Side-chain changes in a nanobody designed against cytidine deaminase

The target was cytidine deaminase, with the sequence: MRNLTQPDLALLAFAREIQANSYSPYSRFRVGAAVYAGGEIFQGVNVENAAYGSTLCAERSALTAAVTAGCTEIDAVAIVGDSESPTVPCGACRQALAEFNPEMRVIMGGCTDEVMVMSLDELLPEAFVRGYLDQDES

The starting binder was a nanobody of 118 residues: QVQLQESGGGLVQAGGSLRLSCAASGSISRGAVMGWYRQAPGKEREFVAAIPYRGTTGYADSVKGRFTISRDNAKNTVYLQMNSLKPEDTAVYYCAVWIVKDEEFEYWGQGTQVTVSS

Co-folded model of the target and the binder:
Amino acid sequence: MRNLTQPDLALLAFAREIQANSYSPYSRFRVGAAVYAGGEIFQGVNVENAAYGSTLCAERSALTAAVTAGCTEIDAVAIVGDSESPTVPCGACRQALAEFNPEMRVIMGGCTDEVMVMSLDELLPEAFVRGYLDQDES
Amino acid sequence: QVQLQESGGGLVQAGGSLRLSCAASGSISRGAVMGWYRQAPGKEREFVAAIPYRGTTGYADSVKGRFTISRDNAKNTVYLQMNSLKPEDTAVYYCAVWIVKDEEFEYWGQGTQVTVSS
């Protein structure tokens, strides 16, 4: 829902640059991410595992790098994957990011110039919480 | 308040090199990212490179491997070393300083022309 800004393009470029370092031999789907926190930029890639449940997503890799450096005020994250459409963070990665800032800016790109920008709390419908309230009506 | 002054632009033959500098007057917070954007005639302004205070670098795909951004924090100065220049690199290059919380750059330079002849 948000307009693309020049800083968003910069953060996307950091995510795209690191994308090539992905360890993705099983899916061959490379994801790069960049977190802006505490005035710094931290990058991450997906790191797959033969046991797919042990796979680490790019945005969590970037998140852990930021936290390890002592930066917990996370203002934005950029994510770029090998999809033609913008790559959206999964629910587990959203939950991990939301711990630090549920309203952080999320910039999503793919193989094309198409970009989507939203706040983290806008990405997953709050339908589970609202669905609980809506279920009271059924 | 911060003012940005670019220098180092000019005319160069394809395959040549230029080094741009951008000096900031005034105080730059540690939360500021310094970077370069460019705009060719009839085109939208595009991202070139950026570097936060601690030095992680990022580049647009079109310049990766040819351009190098660096930063001297003691001088509040950012540099762009441009190698293997191509005619499509012809543009006005703008220095910028930004803080993501504001979602916009706080400061822009006036720009310096880079022209690459074939």

The site comprised a target helix running from Q6 to E17 and neighbouring strands bearing Y36, E40, I41 and D75. The binder's CDR2 gathered around target F14, its CDR3 lay against P7, A10, Y36 and D75, and its framework rested along the helix. Residues are numbered sequentially along each chain, not by an antibody scheme. All structures and binding effects described here were computed, and none was measured. Each design was made from, and compared with, the best so far, called the baseline.

The first design changed A to S at position 50 and Y to F at position 53, both in CDR2. A50 had rested on target F14, while Y53 only grazed G39 and E40. The variant's predicted affinity sank far below the baseline. No reliable pose emerged, so contacts could not explain the loss, although a hydroxyl may be unwelcome beside the F14 ring.

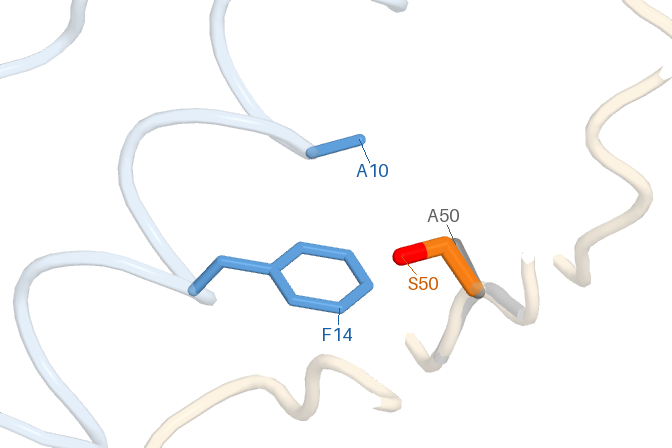
A to S at position 50, laid onto the earlier pose near target A10 and F14, with the old side chain gray, the new one orange and target residues blue. Throughout, dashed lines are the polar contacts of just the one model drawn; a bond that most other predictions lack is treated as absent in the text.

The second design changed P to E at position 52 and T to N at position 56. Both CDR2 residues had touched target F14, and P52 also met E40 and I41. Computed affinity decreased sharply. The new residues still reached F14, but position 52 left E40, and backbone hydrogen bonds to target E40 and E17 disappeared. A carboxylate may have been ill suited to a hydrophobic patch bordered by an acid.

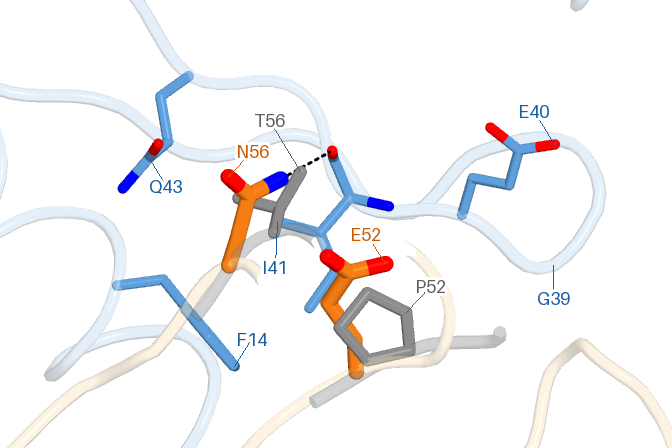
P to E at position 52 and T to N at position 56, with target F14, E40 and I41.

The third design changed P to L at position 52 and V to H at position 100, where the CDR3 valine had leaned on target Y36. Together they produced much looser predicted binding. H100 added a backbone hydrogen bond to Y36, but the same bonds to E40 and E17 were lost again. Since charged and hydrophobic replacements shared this loss, the rigid proline may have been holding CDR2 in shape.

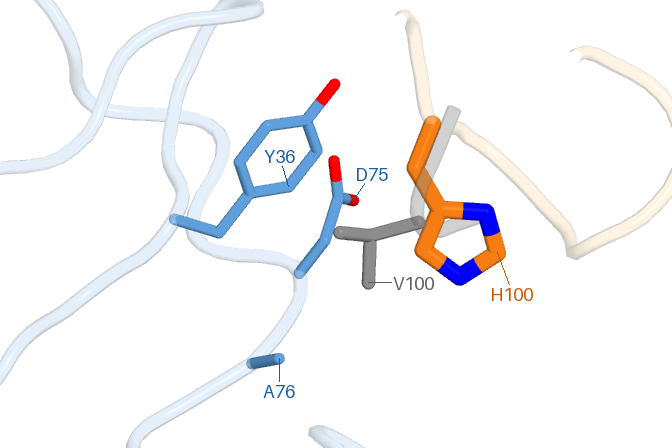
V to H at position 100, with target Y36, D75 and A76.

The fourth design paired Y to F at position 53 with G to L at position 58, a CDR2 glycine that had skimmed target F14 and E17. With these changes the binder was expected to bind far worse. It could not be placed on the target with confidence. Leucine may have been too bulky, but the change at position 53, shared with the first design, could also have been responsible.

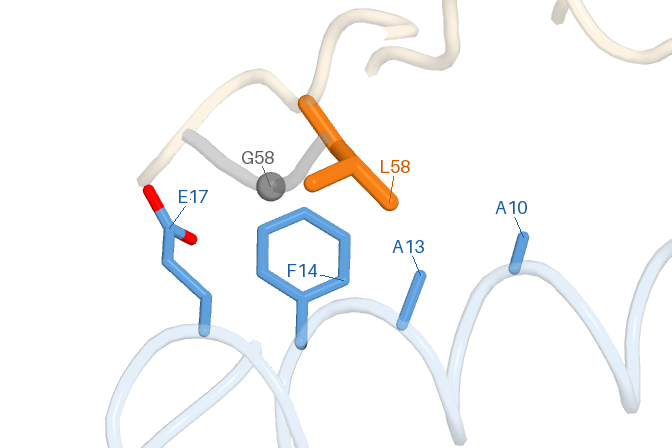
G to L at position 58, with target A10, A13, F14 and E17.

The fifth design changed I to D at position 99 and V to W at position 100 in CDR3. V100 had lain against target Y36, which I99 scarcely reached. As modelled, the pair greatly enhanced binding, and it entered the baseline. D99 hydrogen-bonded to Y36, while W100 spread across target P7, L11, Y36 and A76 and hydrogen-bonded to D8. Binder E106 also settled against P7. The large indole probably filled space between helix and strands, though neither change was tested alone.

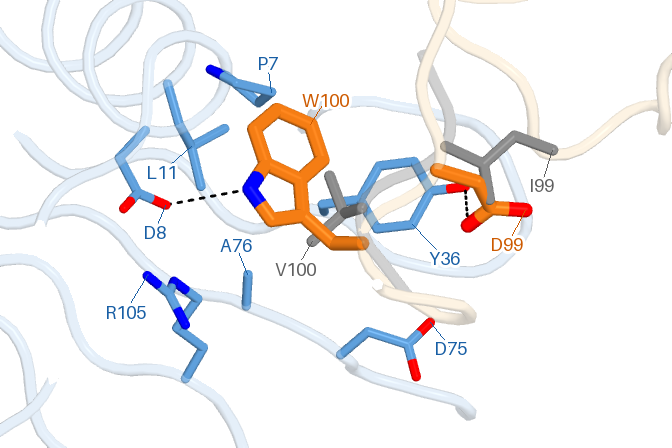
I to D at position 99 and V to W at position 100, with target P7, D8, L11, Y36 and A76.

The sixth design changed T to I at position 56, beside target F14, and W to L at position 98, where the CDR3 tryptophan had covered P7 and A10. Predicted affinity fell below the baseline. I56 extended to target I41 and Q43, but L98 lost A10, and hydrogen bonds to Y36 and D8 vanished. Losing the broad ring may have outweighed any gain in CDR2.

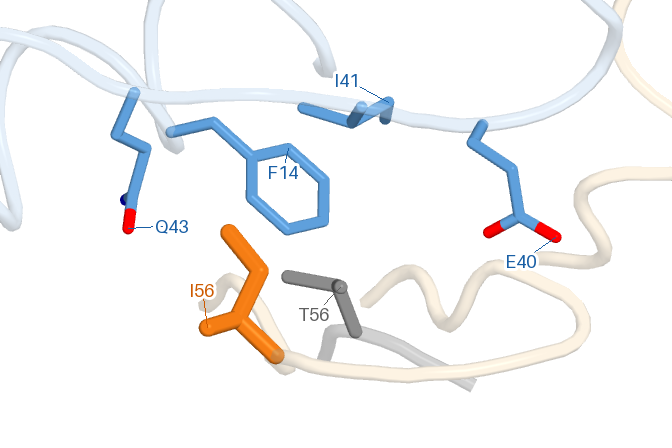
T to I at position 56, with target F14, E40, I41 and Q43.

The seventh design changed only G to A at position 58, at the fringe of target F14 and E17. Computed affinity increased, and the alanine was carried forward. A58 nestled against target A13 and F14, although a few contacts elsewhere lapsed, including the hydrogen bond from binder D99 to Y36. A methyl group seemed to fit a small gap that may have been too tight for leucine.

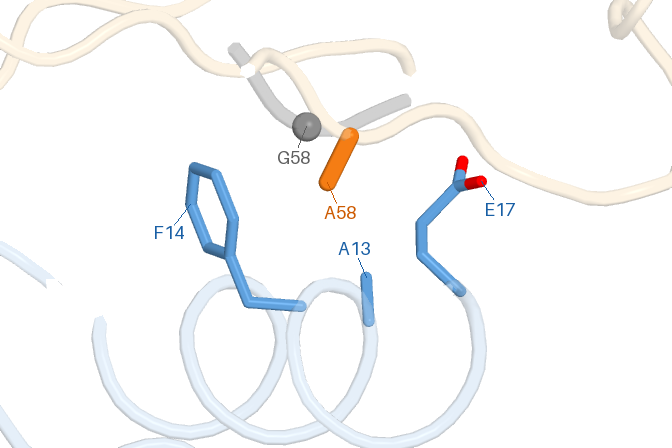
G to A at position 58, with target A13, F14 and E17.

The eighth design changed F to T at position 105, a CDR3 residue without lasting target contact. This produced looser predicted binding. Threonine also stayed clear of the target, so contacts did not explain the result; the phenylalanine perhaps supported the loop from within.

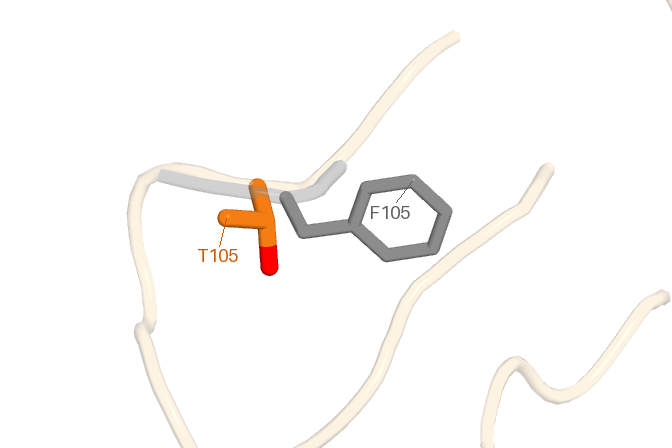
F to T at position 105, with no target residue near enough to draw.

The ninth design changed R to G at position 54 in CDR2, where arginine had formed a salt bridge with target E40. The binder was expected to bind about equally well, and the baseline stood. G54 made a backbone hydrogen bond to E40, which may have compensated.

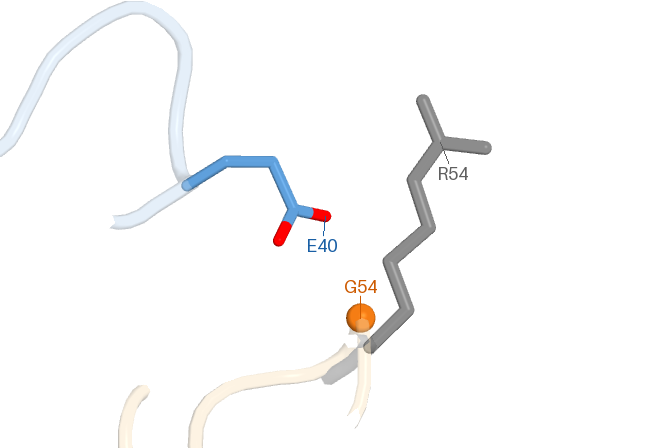
R to G at position 54, with target E40.

The tenth design replaced the same salt-bridging residue, changing R to T at position 54. Modelled binding appeared essentially unaffected, and arginine was retained. T54 simply lay against target E40. With both replacements tolerated, the salt bridge probably contributed little, as is common for ion pairs exposed to water.

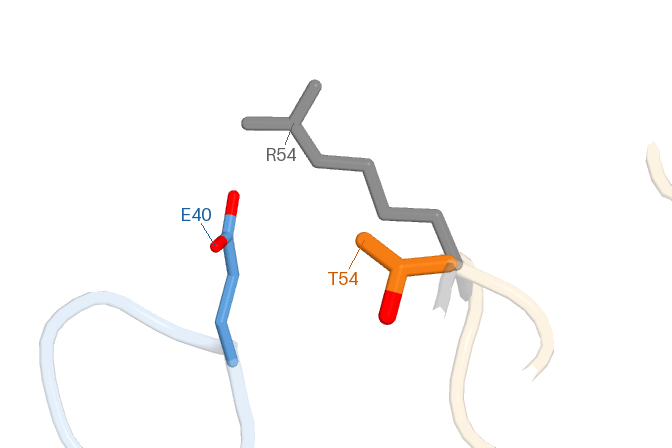
R to T at position 54, with target E40.

The eleventh design changed G to I at position 31 in CDR1, where glycine had made a backbone hydrogen bond to target Y36. Predicted affinity stayed roughly level, and the change was not kept. I31 made no persistent contact and binder W100 lost its bond to D8, while D99 regained its bond to Y36. These hydrogen bonds seemed exchangeable at little cost.

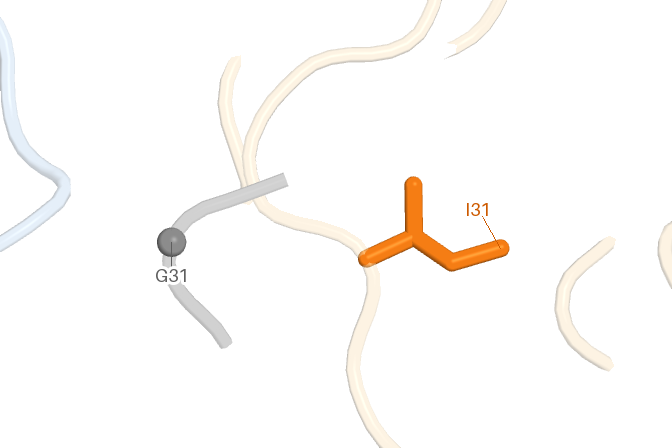
G to I at position 31, with the old binder laid onto the new pose and no target residue near enough to draw.

The twelfth design changed E to P at position 104 and E to A at position 106 in CDR3. E104 had no regular partner on the target, whereas E106 had rested on P7. Computed affinity decreased steeply. P104 reached target T5, P7 and R105, but A106 hardly met P7, and binder G31 lost its bond to Y36. Either a stiffened loop or the shortened side chain could have been to blame.

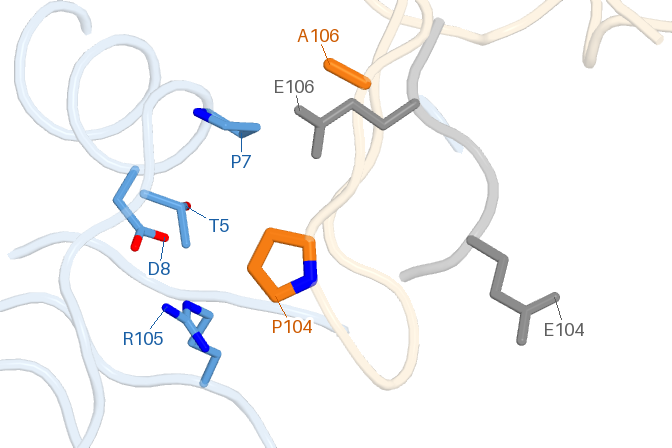
E to P at position 104 and E to A at position 106, with the old binder laid onto the new pose near target T5, P7, D8 and R105.

The thirteenth design changed E to A at position 106 alone, beside target P7. It produced much looser predicted binding, so this change sufficed for a large loss. A106 only brushed P7, and binder D99, while bonding to Y36, came close to the like-charged target D75. The glutamate may have both covered P7 and kept the loop away from that repulsion.

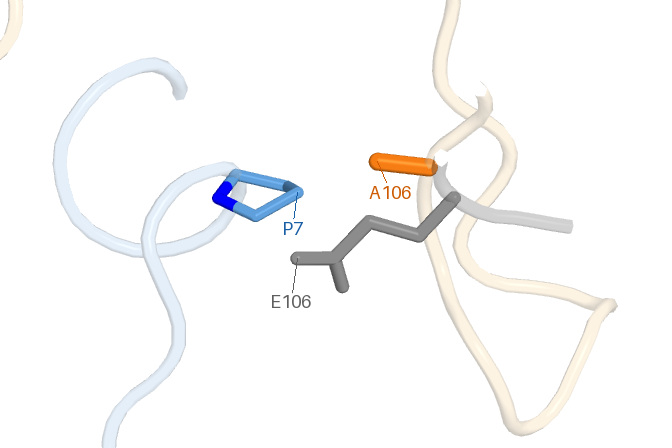
E to A at position 106, with target P7.

The fourteenth design changed A to D at position 32, a CDR1 residue with no stable contact, and W to L at position 98, over target P7 and A10. The binder was expected to bind worse. D32 merely grazed target G39, L98 kept only glancing contact with A10 and Y36, and hydrogen bonds to Y36 and D8 were again lost. This second decline with L98 suggested a need for the large ring, though the change was never isolated.

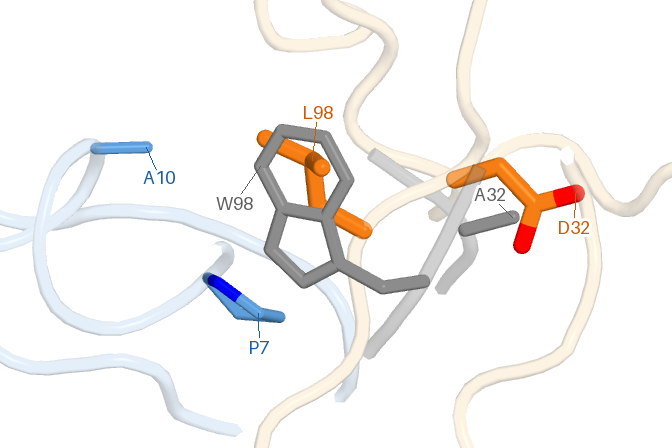
W to L at position 98 and A to D at position 32, with target P7 and A10.

The fifteenth design changed W to F at position 100, where the indole had touched target P7, L11, Y36 and A76 and bonded to D8. In the model this impaired binding. F100 kept those neighbours and added R105, but could not donate the hydrogen bond. Because that bond had lapsed harmlessly in the eleventh design, the indole's size and shape probably mattered too.

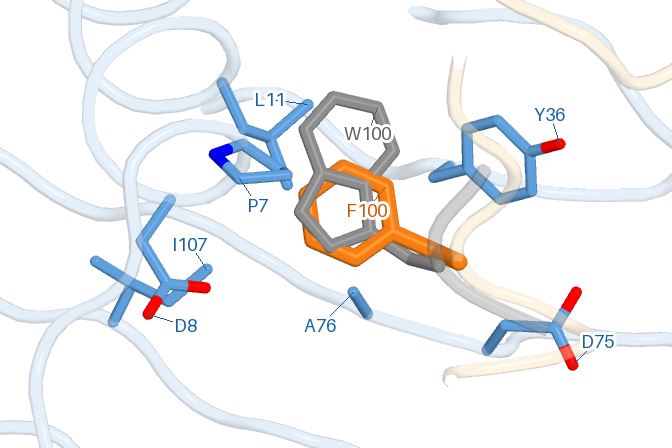
W to F at position 100, with target P7, D8, L11, Y36 and A76.

The sixteenth design changed E to G at position 106, where glutamate had lain on target P7. Predicted affinity dropped far below the baseline. G106 held no lasting contact, and binder D99 again approached target D75. The parallel with alanine suggested the same cause.

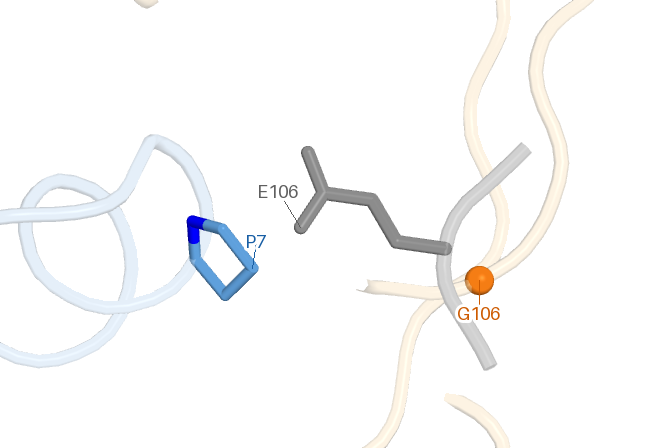
E to G at position 106, with target P7.

The best design overall was the seventh, carrying G to A at position 58, I to D at position 99 and V to W at position 100. It was predicted to bind far better than the start, with a confidently modelled interface.

Its sequence was: QVQLQESGGGLVQAGGSLRLSCAASGSISRGAVMGWYRQAPGKEREFVAAIPYRGTTAYADSVKGRFTISRDNAKNTVYLQMNSLKPEDTAVYYCAVWDWKDEEFEYWGQGTQVTVSS

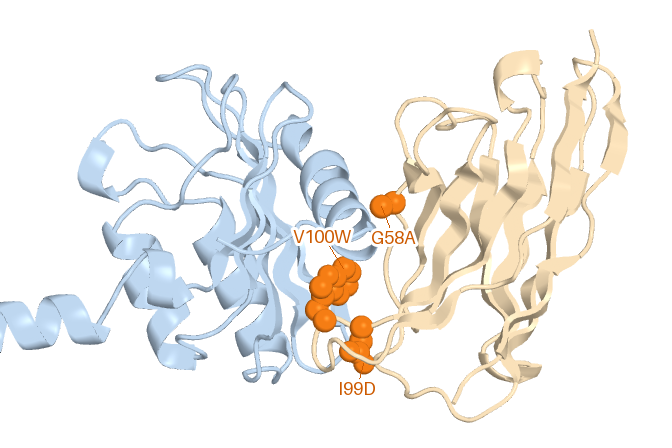
The final complex, with the target pale blue, the binder pale orange and side chains that differ from the start as orange spheres.

The predictions favored a binder that fitted two largely hydrophobic patches. Around target P7, L11 and Y36, they preferred tryptophan to phenylalanine at binder position 100, glutamate to alanine or glycine at 106, and probably tryptophan at 98, with F105 retained despite its lack of contact. Around target F14, they favored a small alanine at binder position 58 and, on the evidence of paired changes only, keeping A50, P52 and Y53. Binder positions 31 and 54 tolerated the replacements tried. The changes to avoid were those that shrank the CDR3 side chains around P7 and, less certainly, those that removed the CDR2 proline, put bulk at position 58 or polarity at 50, or brought an acid close to target D75.